Interviewer: The target is a bacterial SWIM-type domain-containing protein, or possibly one domain of it: MHGGPTTEGREEGTRIMRPGALSVFRTTNRCLSEEEVKGVTAMNSSLIGKIEKARRYAAEPERAEIRSLHVRFRGDHDVYDVRFEGGTWTCTCHSFEALGVGTCSHIMALERLLGPLTPHPAGQIEQTV

The starting design is a 63-residue minibinder: QSPKERIKKLAKRVLASNDLDEVEELYEQAKEILENNRGELDESFIDYTLDFFEFRIDEVENS

Computed backbone of the complex, before any changes:
Amino acid sequence: MHGGPTTEGREEGTRIMRPGALSVFRTTNRCLSEEEVKGVTAMNSSLIGKIEKARRYAAEPERAEIRSLHVRFRGDHDVYDVRFEGGTWTCTCHSFEALGVGTCSHIMALERLLGPLTPHPAGQIEQTV
Amino acid sequence: QSPKERIKKLAKRVLASNDLDEVEELYEQAKEILENNRGELDESFIDYTLDFFEFRIDEVENS
Repeated sequence: MHGGPTTEGREEGTRIMRPGALSVFRTTNRCLSEEEVKGVTAMNSSLIGKIEKARRYAAEPERAEIRSLHVRFRGDHDVYDVRFEGGTWTCTCHSFEALGVGTCSHIMALERLLGPLTPHPAGQIEQTV
Repeated sequence: QSPKERIKKLAKRVLASNDLDEVEELYEQAKEILENNRGELDESFIDYTLDFFEFRIDEVENS
């Protein structure tokens, strides 16, 4: 049999990826059946395709819109609840209540963490000068 | 207007500004209002106001 190497590799190379499986070419890889190669290739191609799509989507933040969120924010001495609901940010910290300007340091820090995914209130903060 | 309302207006302005010179000026104005009206204002309100403006200044400085 000239052509390709004929190995007594088992038909089921993935039959548990046996490292010490059969012994025809000793130190060489065993042959996989044509069905096994097609199966592995198809699985790898499908997974690679999903990974590549996920990377492309992650680079396009405009595809995602946060509609609401609830974050437990750990401050220096307490834990606060920060929420975005109904187009409005709230926080349970005293600064949020006392200043009444619709934000606080916890909300502002969270906006930095979220970056381009930051949900925006209905235009109340972006007034022109 | 009340000192609290004046402070809230300054807080809105400092949120809208990314100019360090402007945010520092707004902080100085807020400090003056707080000091001139200290007897009218809760100490906690004064503390929260100062912390808010200082956080905003740090944000602009580090942007």

What does the site look like?

Designer: The target's helices supply His94, Ser95, Ala98, Leu99, Ser105, Met108, Glu111 and Arg112. A strand adds Tyr80, and loops add His77, Cys93, Val101, Thr103 and Cys104. Throughout, residues numbered above 63 are the target's and the rest are the binder's. All structures and binding outcomes here are computer predictions, not measurements.

Interviewer: The first mutant is Lys8→Arg + Phe55→Ala, in the binder's first and third helices. What happens?

Designer: The starting design has no reliable placement on the target, so its contacts are unknown. Predicted binding is improved, and this becomes the best design so far. Each mutant is built on, and compared with, whichever design holds that place. Arg8 hydrogen-bonds to the backbone of target Ala98 and lies against Leu99, while Ala55 sits against Ser105. Arginine may provide an anchor, and alanine may let the helix approach more closely, but their effects can't be separated.

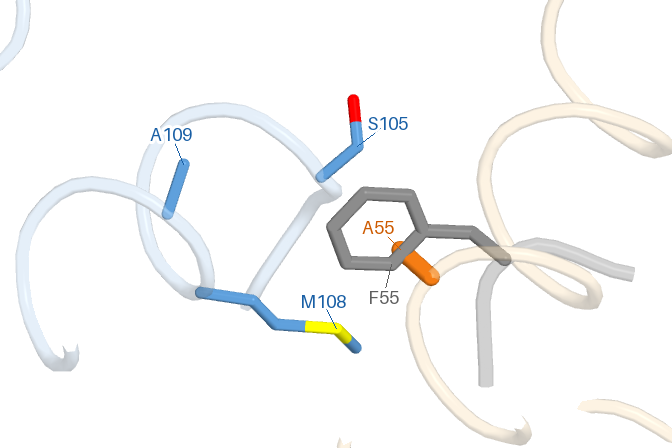
Phe55→Ala, with the old side chain gray, the new one orange, and target Ser105, Met108 and Ala109 blue. Dashes in these pictures mark polar contacts in a single prediction; the text follows the consensus of the predictions, so the two can differ.

Interviewer: What about Ala11→Leu in the first helix?

Designer: Ala11 only grazes target Val101. Computed binding goes down, so alanine stays. The mutant has no dependable bound arrangement to inspect, though leucine may be too bulky for the gap.

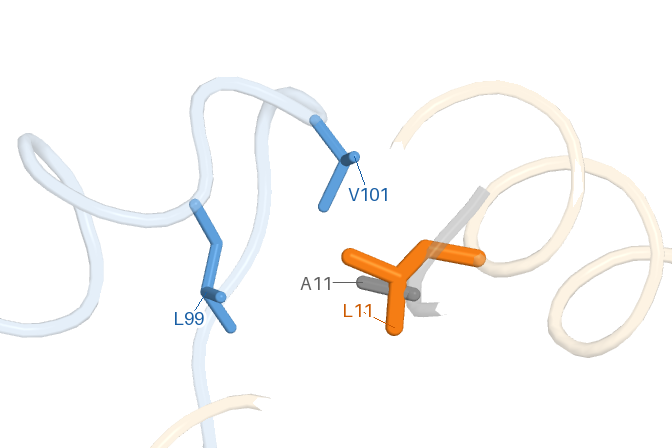
Ala11→Leu, with target Leu99 and Val101.

Interviewer: And Val14→Ile + Glu59→Gln?

Designer: Val14, in the first helix, makes no lasting target contact. Glu59, in the third, rests on Met108 near the similarly negative Glu111. This pair is expected to enhance affinity greatly and is carried forward. Gln59 keeps the Met108 contact and hydrogen-bonds to Glu111, although binder Asp51 loses its bond to Ser105. Relief of charge repulsion is a plausible reason, but Ile14, still off the interface, could contribute indirectly.

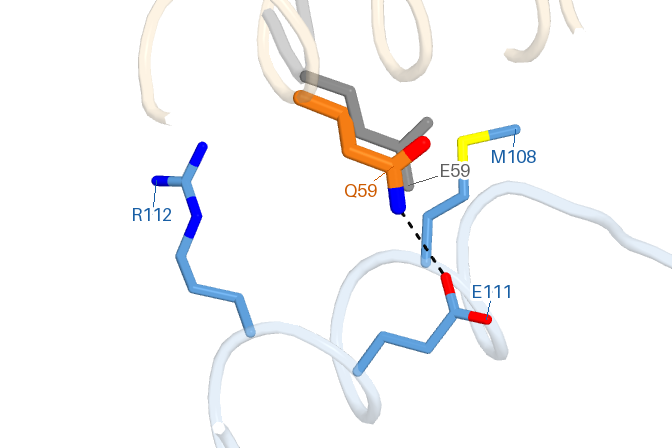
Glu59→Gln, with target Met108, Glu111 and Arg112.

Interviewer: How does Arg8→Phe fare?

Designer: Arg8 holds the target's Ala98 backbone and touches Leu99. The edit is predicted to be very damaging and is dropped. Phe8 lies against Leu99 and Val101, and Asp51 regains its bond to Ser105, but the ring cannot hydrogen-bond to Ala98. Nonpolar contact seems a poor substitute for that anchor.

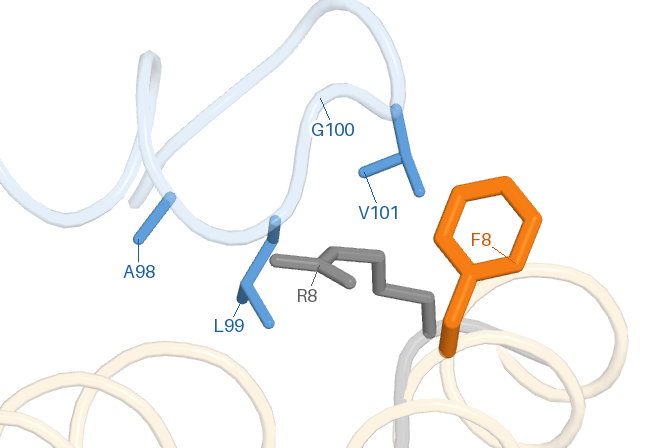
Arg8→Phe, with target Ala98, Leu99, Gly100 and Val101.

Interviewer: What does Tyr48→His + Phe52→His do in the third helix?

Designer: Tyr48 leans on target His94 and Ser95, and Phe52 on Leu99, Val101 and Met108. Predicted binding is sharply reduced, and neither edit is kept. The binder no longer has a convincing placement. A polar histidine probably suits the greasy patch around position 52 badly, though either edit could be responsible.

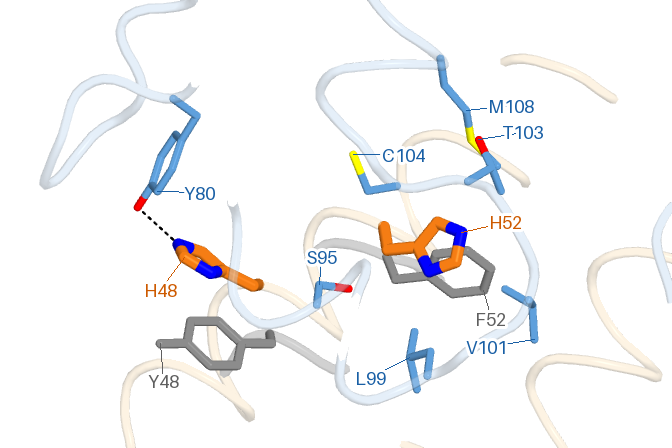
Tyr48→His + Phe52→His, with target Tyr80, Ser95, Leu99, Val101, Thr103, Cys104 and Met108.

Interviewer: What happens with Lys12→Met + Asp58→Glu?

Designer: Lys12, in the first helix, brushes Val101, and Asp58, in the third, forms a salt bridge with Arg112. The pair is predicted to be harmful and is set aside. Met12 is just as marginal a partner for Val101, and Glu58 only skims Arg112. Asp51 bonds to Ser105 and Phe52 reaches Thr103, but the lost salt bridge may outweigh these additions. A cost from methionine can't be excluded.

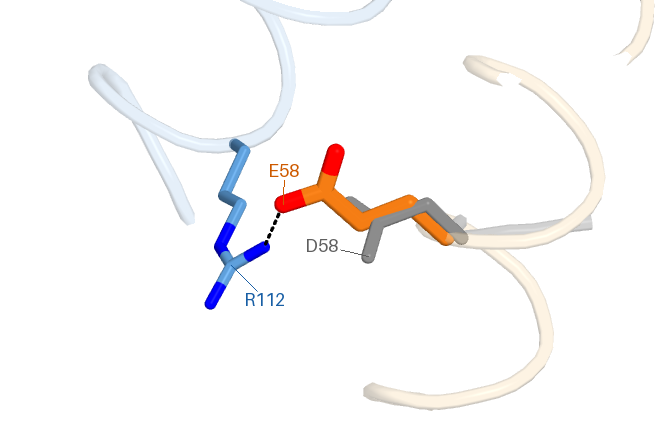
Asp58→Glu, with target Arg112.

Interviewer: And Phe52→Trp alone?

Designer: Phe52 again starts on Leu99, Val101 and Met108. Tryptophan is predicted to be tolerated without a gain, so phenylalanine stays. The larger ring keeps those partners, reaches Ser95, Thr103 and Cys104, and hydrogen-bonds to the Thr103 backbone. Meanwhile binder Phe45 loses touch with Leu99, which may offset the additions.

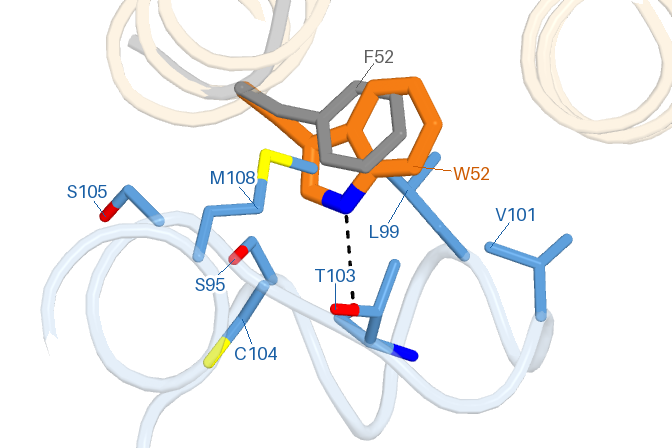
Phe52→Trp, with target Ser95, Leu99, Val101, Thr103, Cys104, Ser105 and Met108.

Interviewer: What about Tyr48→Asp?

Designer: The tyrosine lies against His94 and Ser95. Computed binding goes up, and Asp48 joins the best design so far. It keeps both contacts and hydrogen-bonds to Tyr80 and to the side chain and backbone of His94. Elsewhere, Ala11 settles against Leu99, Ser44 against His94 and Asp47 against His77, while Arg56 leaves Met108 and Gln59 gives up its bond to Glu111. A compact hydrogen-bond acceptor seems to fit this polar corner better than a large ring.

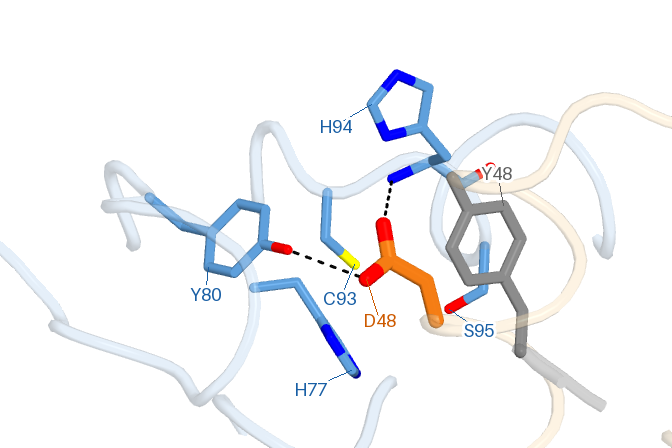
Tyr48→Asp, with target His77, Tyr80, Cys93, His94 and Ser95.

Interviewer: How does Asp48→Lys + Ser63→Leu compare?

Designer: Asp48 has its bonds to Tyr80 and His94, while Ser63, at the binder's tail, has no regular partner. This mutant is expected to reduce affinity severely and is discarded. Lys48 still bonds to Tyr80 and touches Ser95, but lets go of His94. The contacts just gained by Ala11, Ser44 and Asp47 vanish, although Gln59 bonds to Glu111 again. Since Leu63 stays off the interface, the long, positive lysine is the likelier cause.

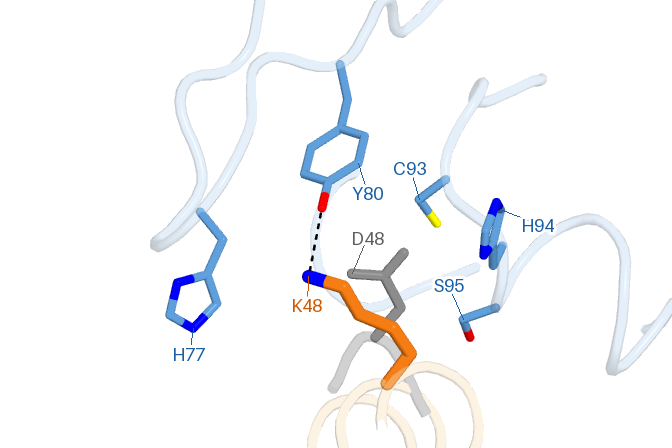
Asp48→Lys, with target His77, Tyr80, Cys93, His94 and Ser95.

Interviewer: And Ser44→Leu + Ser63→Tyr?

Designer: Ser44, in the third helix, touches His94, and Ser63 is free of the target. Predicted binding is essentially unchanged, so both serines stay. Leu44 rests on the same histidine and Tyr63 finds no lasting partner, so the extra bulk appears to add nothing useful.

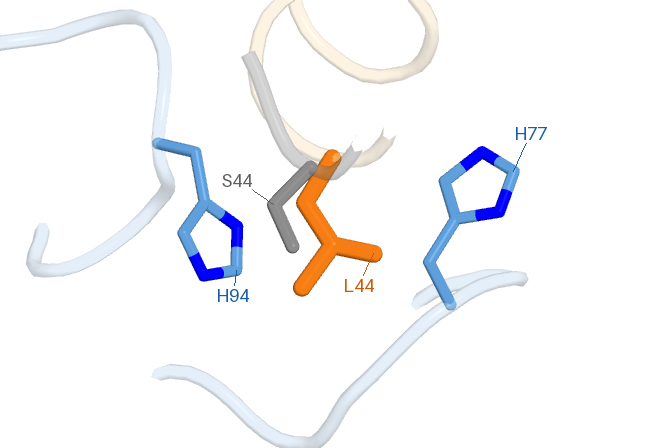
Ser44→Leu, with target His77 and His94.

Interviewer: What does Asp47→Asn + Gln59→Glu do?

Designer: Both are in the third helix, with Asp47 against His77 and Gln59 against Met108. The pair is predicted to be harmless, but isn't adopted. Both contacts persist, and Glu59 puts a negative charge near Glu111 again. That tempers the repulsion explanation for the earlier gain. Perhaps position 59 matters less now that its bond to Glu111 is gone, or removing the charge at 47 compensates.

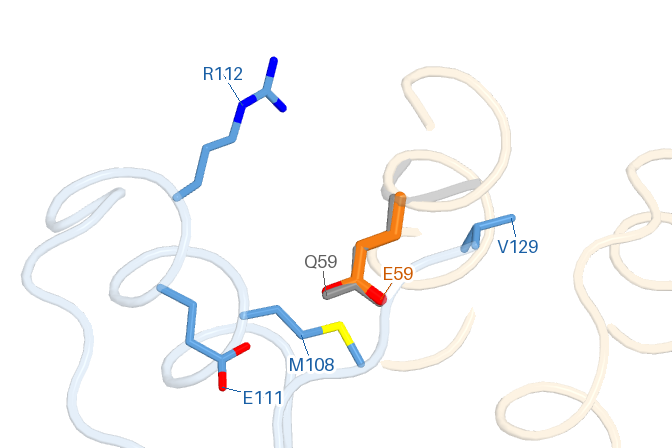
Gln59→Glu, with target Met108, Glu111, Arg112 and Val129.

Interviewer: What about Lys9→Thr in the first helix?

Designer: Lys9 has no persistent contact with the target. Computed binding holds about level, and lysine stays. Thr9 doesn't engage the target either, which probably explains the indifference.

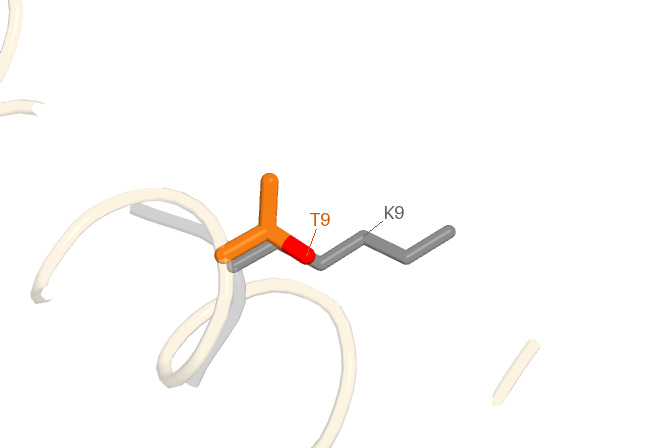
Lys9→Thr, with no target residue near enough to be drawn.

Interviewer: How does Ile7→Leu + Asp58→Glu fare?

Designer: Ile7, in the first helix, grazes Leu99, and Asp58 by now only brushes Arg112. The edits are predicted to be tolerated, and neither is carried forward. Both new side chains make the same faint contacts, while Ala11 gains Val101 and Phe45 trades Leu99 for His94. This time there is no salt bridge at 58 to lose, which may be why the outcome differs from that of the earlier Glu58 mutant.

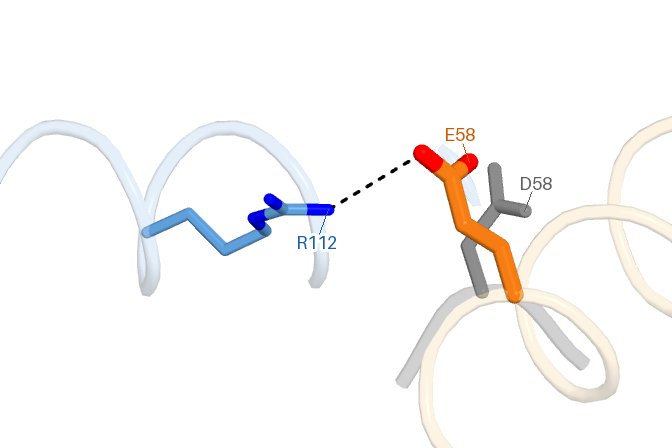
Asp58→Glu, with target Arg112.

Interviewer: And Asn36→Glu + Ser44→Gly?

Designer: Asn36, in the second helix, is off the interface, and Ser44 sits on His94. Predicted binding is about the same, so the best design so far stands. Glu36 remains out of contact, and Gly44 scarcely reaches His94. The side chain at 44 apparently contributes little.

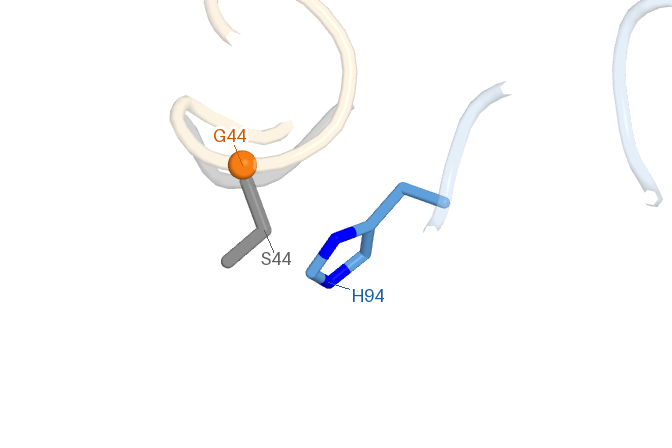
Ser44→Gly, with target His94.

Interviewer: What happens with Asp47→Asn + Glu61→Ala?

Designer: Asp47 leans on His77, and Glu61, late in the third helix, has no stable partner on the target. No real change in affinity is expected, and the edits are left out. Asn47 keeps the His77 contact and Ala61 makes none, suggesting that neither position needs its negative charge.

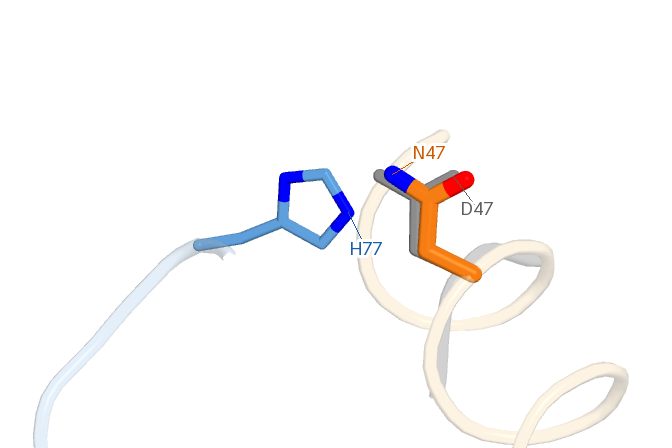
Asp47→Asn, with target His77.

Interviewer: What about Arg8→Tyr + Asn62→Tyr?

Designer: Arg8 bonds to the Ala98 backbone and lies on Leu99. Asn62, at the end of the third helix, just reaches Arg112. Computed binding goes down, so neither is replaced. Tyr8 shifts to Val101, and Tyr62 rests on Arg112. Ile7, Lys12 and Arg56 pick up Leu99, Val101 and Met108 respectively, but Ala11 and Phe52 both leave Leu99. Given the phenylalanine result, losing the arginine is the more probable cause, though Tyr62 may play a part.

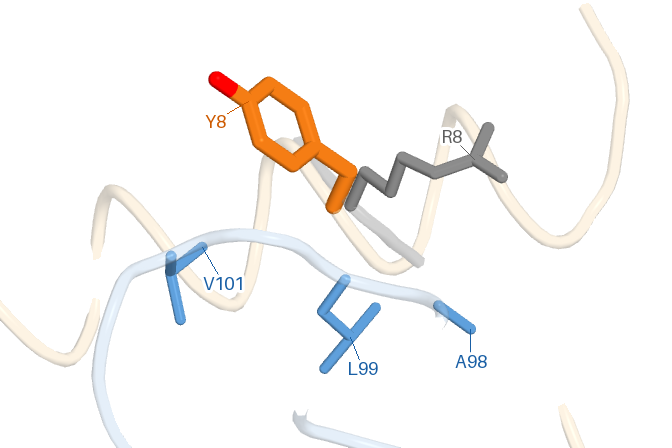
Arg8→Tyr, with target Ala98, Leu99 and Val101.

Interviewer: And Phe45→Tyr + Ser63→Thr?

Designer: Phe45, in the third helix, covers Ala98 and Leu99, while Ser63 has no lasting contact. The pair is predicted to be harmless, with no benefit to carry forward. Tyr45 retains only Ala98, and Thr63 stays free. Arg8 now lies against Ala98 without hydrogen-bonding to it, so arginine's value may come from its shape or charge as well as that bond.

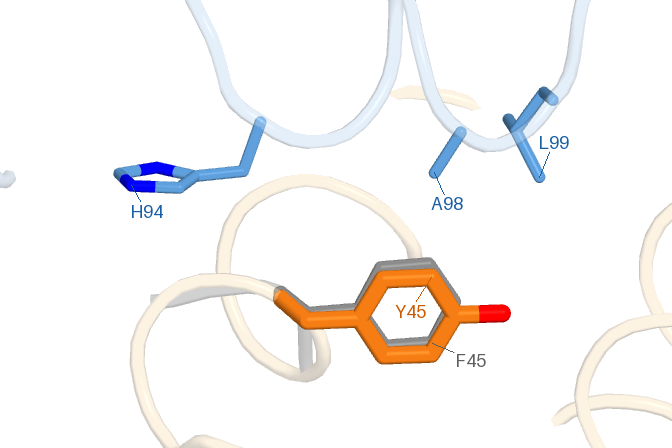
Phe45→Tyr, with target His94, Ala98 and Leu99.

Interviewer: How does Phe45→Leu + Asn62→Ser compare?

Designer: Phe45 starts on Ala98 and Leu99, and Asn62 at the fringe of Arg112. Predicted binding is practically unchanged, and the pair isn't kept. Leu45 moves over to His94, and Ser62 hydrogen-bonds to Arg112. Either the ring at 45 is dispensable or the new bond makes up for it.

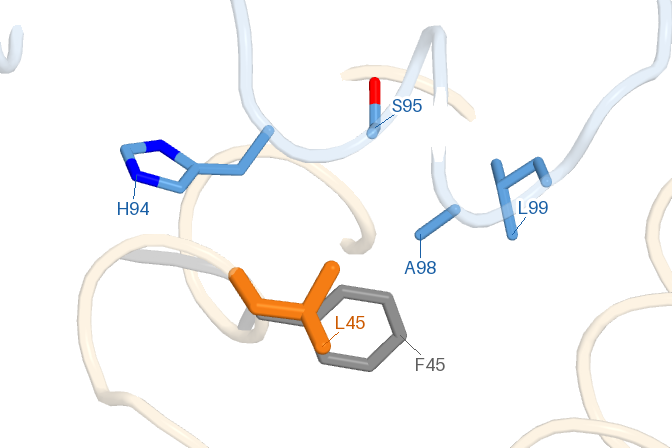
Phe45→Leu, with target His94, Ser95, Ala98 and Leu99.

Interviewer: What does Ser44→Thr + Asp51→Leu do?

Designer: Ser44 touches His94, and Asp51, further along the third helix, now hydrogen-bonds to His77. This mutant is expected to reduce affinity and is dropped. Thr44 stays on His94, but Leu51 only skims Asp76 and Ser105. Asp47 takes over bonding to His77, yet Asp48 loses its packing and side-chain bond with His94, and Ala11 leaves Leu99. Position 44 accepts leucine and glycine in other mutants, so Leu51 probably does the harm by unsettling the polar network.

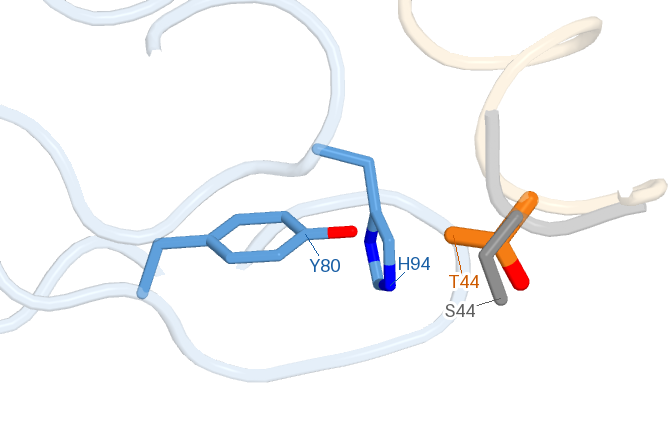
Ser44→Thr, with target Tyr80 and His94.

Interviewer: Which design is best overall?

Designer: It carries Lys8→Arg + Val14→Ile + Tyr48→Asp + Phe55→Ala + Glu59→Gln. Predicted binding is greatly improved over the start, and the interface is modelled with confidence. Its sequence is: QSPKERIRKLAKRILASNDLDEVEELYEQAKEILENNRGELDESFIDDTLDFFEARIDQVENS

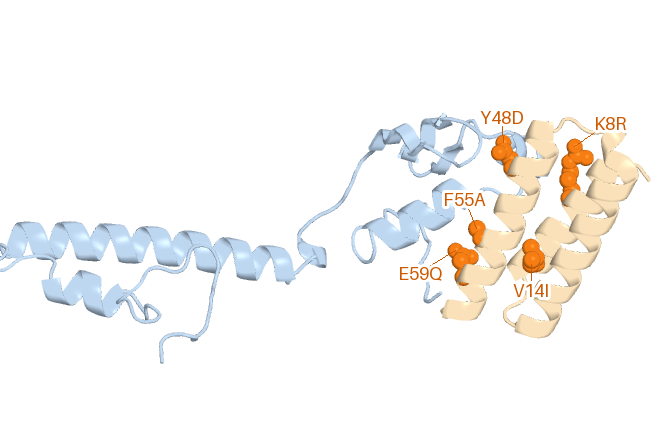
The whole final complex, with the target pale blue, the binder pale orange, and the side chains that differ from the start as orange spheres.

Interviewer: So what does this target want from a binder?

Designer: The predictions favor a binder whose first and third helices cover a nonpolar patch and hydrogen-bond to the polar corner beside it. On the patch, they favor a large hydrophobic ring at 52, phenylalanine or tryptophan, over Leu99, Val101 and Met108, with Leu15 against Val101 and Thr103. Arginine is preferred at 8, beside Ala98 and Leu99. In the corner, they favor aspartate at 48 for Tyr80 and His94, and probably aspartate at 51 for His77.

Alanine suits position 11. Alanine at 55, isoleucine at 14 and glutamine at 59 come with predicted gains, but none is tested alone. Positions 7, 9, 36, 44, 45, 47, 61 and 63 appear permissive for the edits tried.

The predictions argue against aromatic rings at 8, bulk at 11 and histidines at 48 and 52 together, and probably against lysine at 48 and leucine at 51.